# Mutating a nanobody against a Mesorhizobium glutaredoxin

The surface covered by this nanobody lay around the cysteine-bearing loop of a glutaredoxin from an unclassified Mesorhizobium, taking in two neighboring loops and the edges of nearby helices. All structures and effects on binding were computed by a predictive model, not measured.

Target: MRKIEIYGRQGCTPCANAKKFCAEHGFNFVYRDVIEDPQARAEMLARNPKATTVPQIFIGDTLVGGYAELSGRPLNELQQMIGE

Starting nanobody: QVQLVETGGGLVQAGGSLRLSCAASGRTFSKYDMAWFRQAPGTEREFVALIDWDGGPVYADSVKGRFVISRDNDKNMAYLQMNSLKSEDTAIYYCGAIDRSSSLDFYSSKAYDYWGQGTQVTVSS

This is the structural model for those sequences.
């Protein structure tokens, strides 16, 4: 079972929405603040060197994208990516 | 294009308060993240606070707990309430707008597309 990882920051409504989305659907997730935690920032950029915005959302090793990409994907596809 | 005009600066005693306003004109104010920066003589512009398009705020450590950023999308206004002012808050305060929401480099003045003319805040003992 793969966890959802959300890299985000304060002052980011889509970051907050991504957390709400996961909570509403019962998806386990880990949230990393990339401004307050330099190691989280370094890890995010190693995983997606082209990132210029937040959130950056991963399921396991797969880059989902931002909030629009997460919330726009059918729930059954997300569940399969998580391994439920 | 967006044009930004700051008001509300002035002279205030240490411990006092001021409220800065940023009036925006042009299209689609509600799509921009808005920020305040400040610049003291001989320094670069320094990030103070940002409020995203839907009201999410973030603050520089030096102003957390003292300053409150807000916006009113119906009036095309952003605000900075500055409380418990210190002499080190003396600066020209600039309102800026960025058209790339949730940017990683929001604390850098180089990320901003539009700026106002600035308003002077002077905090005296």
């Amino acid at each position: 079972m793969r966890k959802i990882e959300i890299y985000g920051r304060q002052g980011c409504t889509p970051c907050a929405n991504a957390k709400k989305f996961c909570a509403e659907h019962g998806f386990n997730f880990v949230y990393r603040d990339v401004i307050e935690d330099p190691q989280a920032r370094a890890e995010m950029l190693a995983r997606n060197p082209k990132a210029t915005t937040v959130p950056q959302i991963f399921i396991g090793d797969t880059l989902v994208g931002g909030y629009a990409e997460l919330s726009g994907r059918p729930l059954n596809e997300l569940q399969q990516m998580i391994g439920e | 294009q967006v044009q930004l005009v700051e008001t509300g600066g002035g002279l205030v005693q240490a411990g006092g308060s001021l409220r800065l306003s940023c009036a925006a004109s042009g299209r689609t104010f509600s799509k921009y993240d808005m920020a305040w920066f400040r610049q003291a003589p001989g320094t670069e512009r320094e990030f103070v606070a940002l409020i995203d398009w839907d009201g999410g705020p973030v603050y520089a450590d030096s102003v957390k707990g003292r300053f409150v950023i807000s916006r009113d999308n119906d009036k095309n206004m952003a605000y900075l309430q500055m409380n418990s002012l210190k002499s080190e808050d003396t600066a020209i305060y600039y309102c800026g707008a960025i058209d790339r929401s949730s940017s990683l480099d929001f604390y850098s003045s180089k990320a901003y597309d539009y700026w106002g003319q600035g308003t002077q805040v002077t905090v005296s003992s």

Numbering runs sequentially along each chain, not by an antibody scheme. Every mutation was in the binder, and each variant was built on and compared with the parent sequence, the best design up to that point.

## S102D

In CDR3, S102 lay against target V54, sharing a backbone hydrogen bond. Carrying S102D, the binder was predicted to bind far worse than the parent sequence. No reliable pose emerged; a charge may have been costly beside the nonpolar valine.

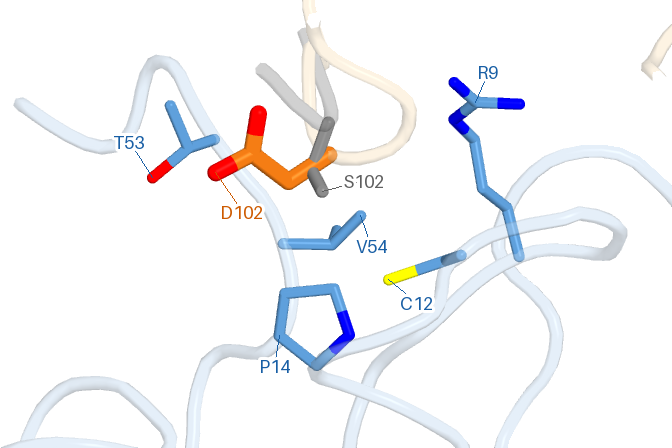
S102D near target C12, P14 and V54, with the old side chain gray, the new one orange and target residues blue. Throughout, dashed lines are the polar contacts of just the one model drawn; the text goes by what most predictions agree on, which may be fewer bonds.

## D52N

D52 in CDR2 touched target G11 and T13, hydrogen bonding to T13 and its backbone. With D52N, the complex was expected to form much less readily, and its pose was uncertain. Asparagine is similar in shape but neutral, suggesting that the carboxylate mattered.

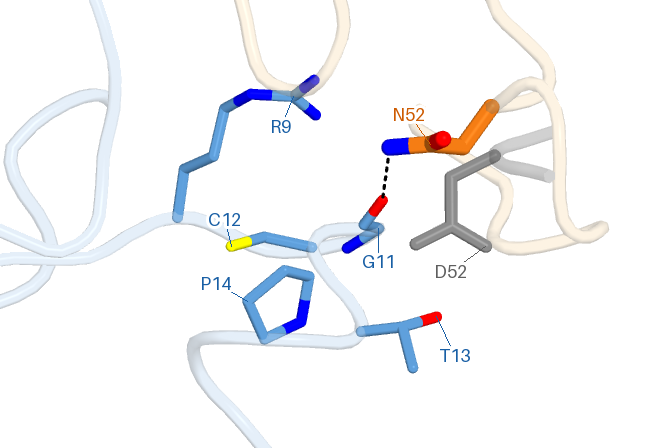
D52N beside target G11, C12 and T13.

## S103A

S103 in CDR3 hydrogen bonded through its backbone to target R9. Variant S103A behaved in the model much like the parent sequence and was not kept. The bond persisted, so the hydroxyl seemed dispensable.

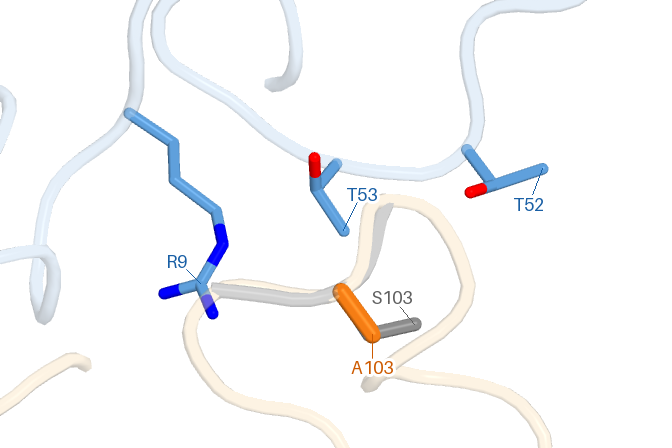
S103A with target R9, T52 and T53.

## V58Y

V58 in CDR2 rested on target Q10 and G11. Under V58Y, predicted binding was far worse. The model found no dependable pose, perhaps because the ring was too bulky so near the target loop.

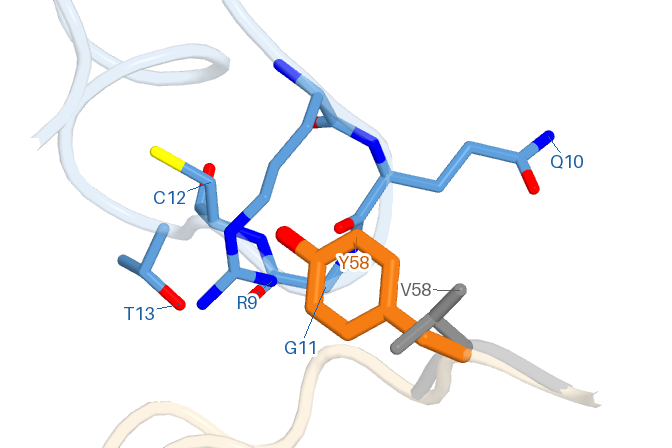
V58Y, overlaid on the earlier pose, near target Q10 and G11.

## G56A

G56 in CDR2 only grazed target G11 and T13. The G56A mutant showed enhanced predicted binding and became the parent sequence. A56 settled against G11, and binder R100 gained a hydrogen bond to target T52. The methyl group plausibly filled a small gap or steadied the loop.

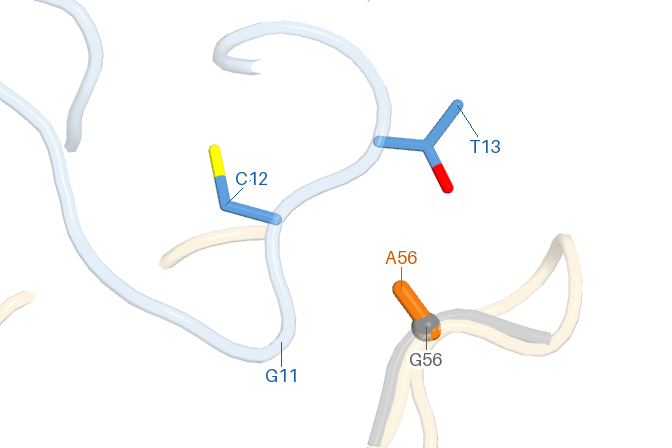
G56A beside target G11, C12 and T13.

## D54S

D54 in CDR2 leaned on target T13. Carrying D54S, the binder was predicted to bind far worse, with no trustworthy pose. T13 lies at the start of a helix, where negative charge is often favorable, and serine may have forfeited that benefit.

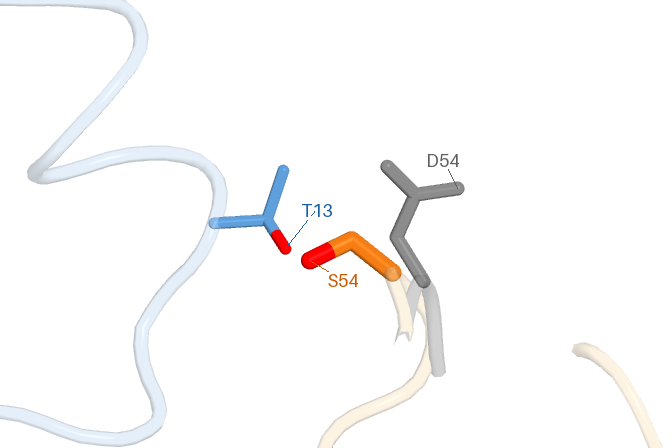
D54S, overlaid on the earlier pose, with target T13.

## D54A

The same aspartate, touching target T13, was next changed to alanine. The complex was expected to form much less readily, and the pose was again unresolved. Both results suggested that a small neutral residue could not replace the carboxylate.

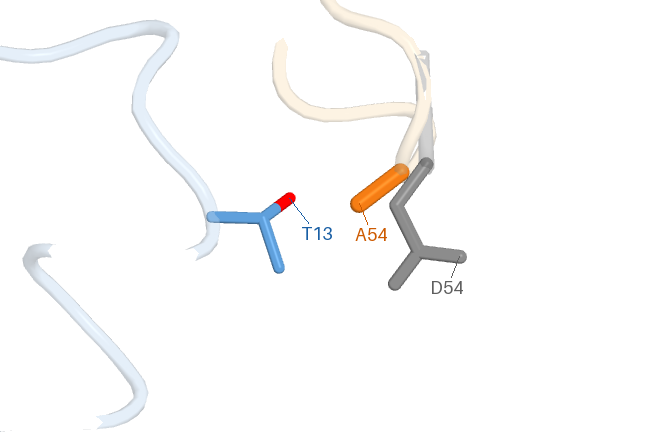
D54A, overlaid on the earlier pose, with target T13.

## L104V+Y107G

In CDR3, L104 contacted target M44 and A51 through V54, with a backbone hydrogen bond to T52, while Y107 touched target I35. Variant L104V+Y107G behaved as a severely compromised binder in the model. V104 kept T52 and T53 and gained a backbone bond to target R41, but lost M44, A51 and V54. G107 made no lasting contact. Lost nonpolar packing at either site could have been responsible.

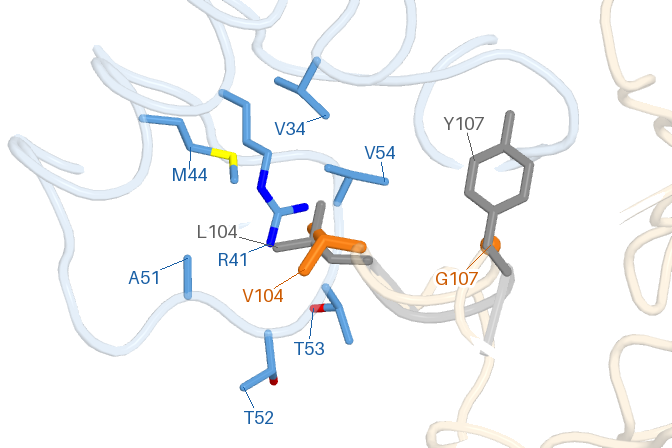
L104V+Y107G with target residues including R41, M44, T52 and T53.

## L50Y+R100Q

L50 in CDR2 brushed target R9 and G11; R100 in CDR3 touched target T53 and hydrogen bonded to T52. Under L50Y+R100Q, computed binding was far worse. Y50 bonded to R9 and touched G11, while Q100 retained only the T53 contact. Crowding or the lost T52 bond may have outweighed the gains, but neither mutation was tested alone.

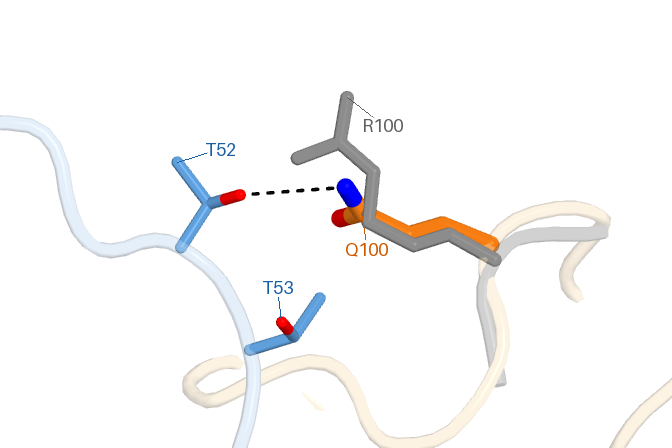
R100Q beside target T52 and T53.

## D52Q+L104D

D52 held target G11 and T13, while L104 spanned target M44 and A51 through V54. In the D52Q+L104D mutant, predicted binding was greatly diminished, with no credible pose. Removing one carboxylate and placing another against a methionine could each have hurt.

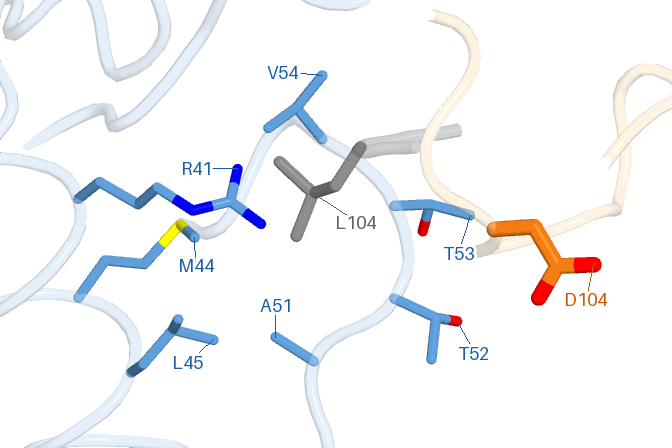
L104D, overlaid on the earlier pose, near target M44, T52 and T53.

## W53Y+S103A

W53 in CDR2 lay on target T13, and the backbone of S103 bonded to target R9. Carrying W53Y+S103A, the binder was predicted to bind better, and both mutations entered the parent sequence. Y53 touched P14 as well as T13, and A103 kept the R9 bond. Binder R100 lost its bond to target T52, and binder D105 a salt bridge with target R41. Stacking tyrosine against proline may have helped, given that S103A had been neutral earlier, but W53Y was never isolated.

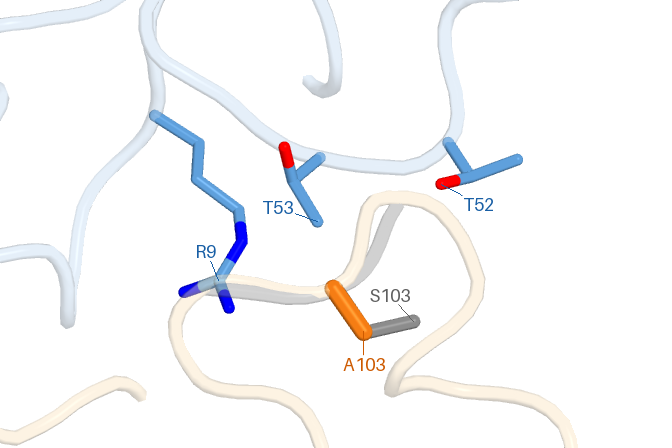
S103A with target R9, T52 and T53.

## V58I+F106W

V58 touched target Q10 and G11, and F106 in CDR3 rested on target R9 and I35. With V58I+F106W, the complex was expected to form much less readily. No convincing pose was obtained; either larger side chain might have overfilled its site.

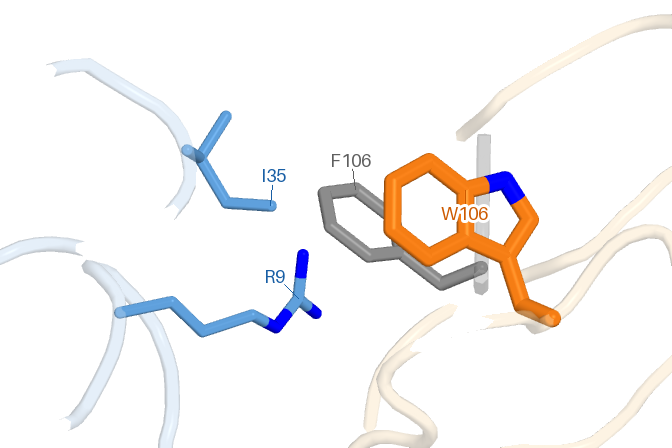
F106W near target R9 and I35.

## L50M

L50 had only marginal contact with target R9 and G11. Variant L50M behaved as a compromised binder in the model. Methionine reached G11, so the contacts did not explain the decline.

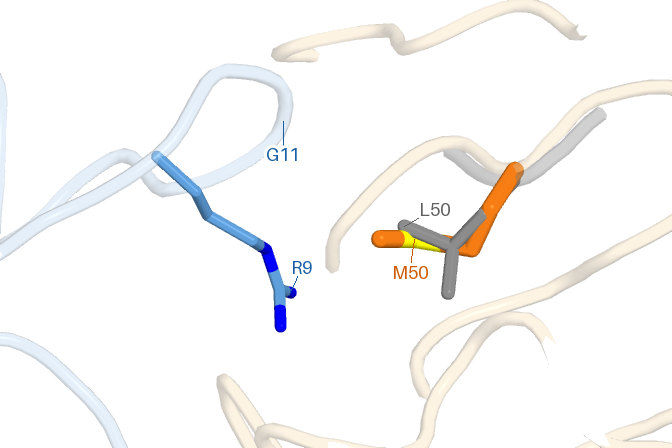
L50M near target R9 and G11.

## S102Y

S102 still lay against target V54, backbone bonded to backbone. Under S102Y, predicted binding was essentially unaffected, and serine stayed. Y102 kept those contacts and added target C12 and P14, while binder D33 gained a salt bridge with target R9. Binder Y53 lost P14, so gains and losses may have cancelled.

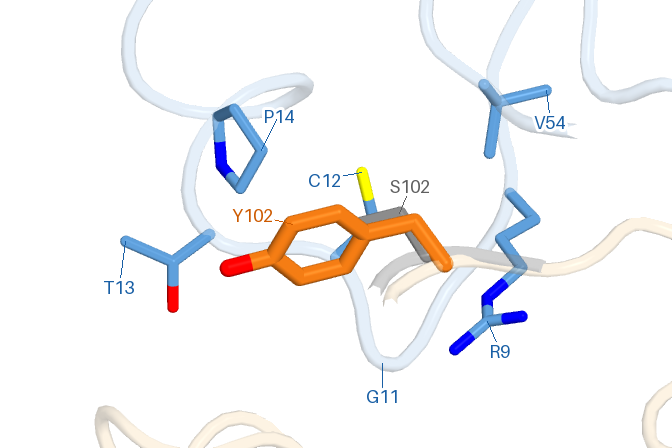
S102Y among target C12, P14 and V54.

## S102G

The same serine, beside target V54, was then changed to glycine. The S102G mutant showed enhanced predicted binding and became the parent sequence. Only the backbone bond to V54 remained. Glycine may have let the loop adopt a more comfortable conformation, although the contacts offered no explanation.

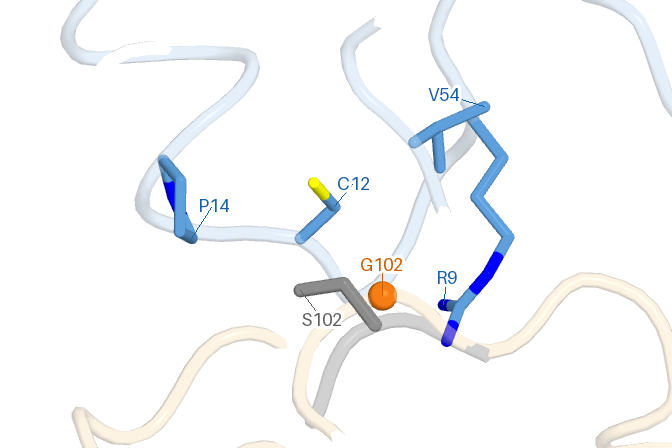
S102G near target C12, P14 and V54.

## D33Y

D33 in CDR1, salt bridged to target R9 in the starting design, now scarcely reached it. Carrying D33Y, the binder was predicted to bind far worse and had no reliable pose. Added bulk or the loss of negative charge near R9 could have been the cause.

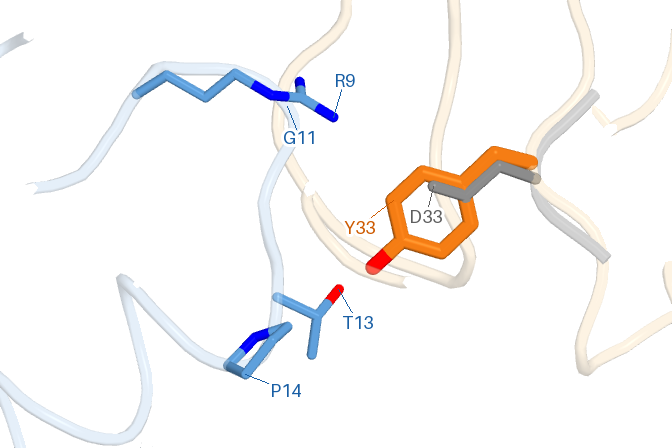
D33Y near target R9, G11 and T13.

## G102Q

G102 made only its backbone bond to target V54. With G102Q, the complex was expected to form much less readily. Q102 kept the bond and touched target C12, P14 and V54, and binder D33 regained its bridge to target R9. Tyrosine had made similar contacts without a penalty relative to serine, so size alone seemed an inadequate explanation. Burying a polar amide may have been costly.

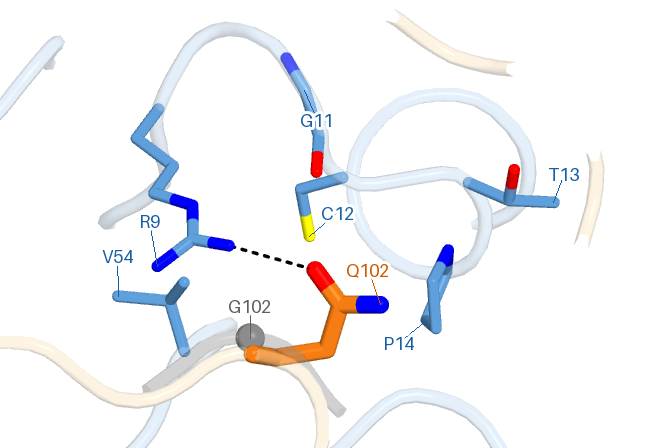
G102Q among target C12, P14 and V54.

## P57T

P57 in CDR2 shared a backbone hydrogen bond with target G11. Variant P57T behaved in the model as an equivalent binder and was not adopted. The bond survived and binder A56 gained contact with target C12, suggesting that the proline ring was not essential.

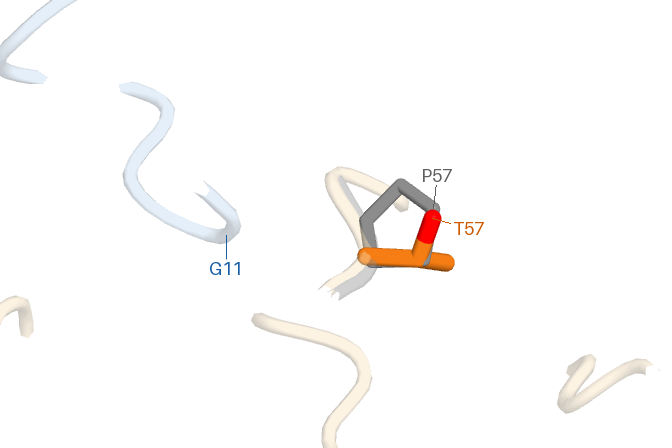
P57T beside target G11.

## What this target wants from a binder

The best design carried W53Y+G56A+S102G+S103A. It had a confidently modelled interface and was predicted to bind far better than the starting nanobody.

Final nanobody: QVQLVETGGGLVQAGGSLRLSCAASGRTFSKYDMAWFRQAPGTEREFVALIDYDGAPVYADSVKGRFVISRDNDKNMAYLQMNSLKSEDTAIYYCGAIDRSGALDFYSSKAYDYWGQGTQVTVSS

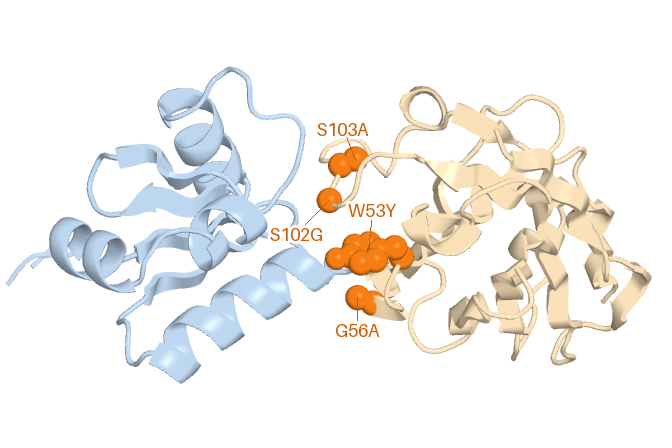
The final complex, with the target pale blue, the binder pale orange and side chains differing from the start as orange spheres.

CDR2 and CDR3 carried the interface. In CDR2, the predictions favored aspartates at 52 and 54 beside target T13, alanine at 56 against target G11, and a compact valine at 58 on target Q10 and G11. Tyrosine at 53, over target T13 and P14, was favored as part of a double mutation.

In CDR3, they favored glycine at 102, where the backbone bonded to target V54. They also supported keeping the nonpolar L104 against target M44, T52 and T53, and F106 against target R9 and I35, although those two were changed only in combinations. Positions 57 and 103 hydrogen bonded through their backbones and tolerated the small residues tried.

The predictions argued against neutralizing D52 or D54, placing tyrosine at 33 or 58, replacing L50 with methionine, and putting aspartate or glutamine at 102. Extra contacts alone did not reliably improve predicted binding.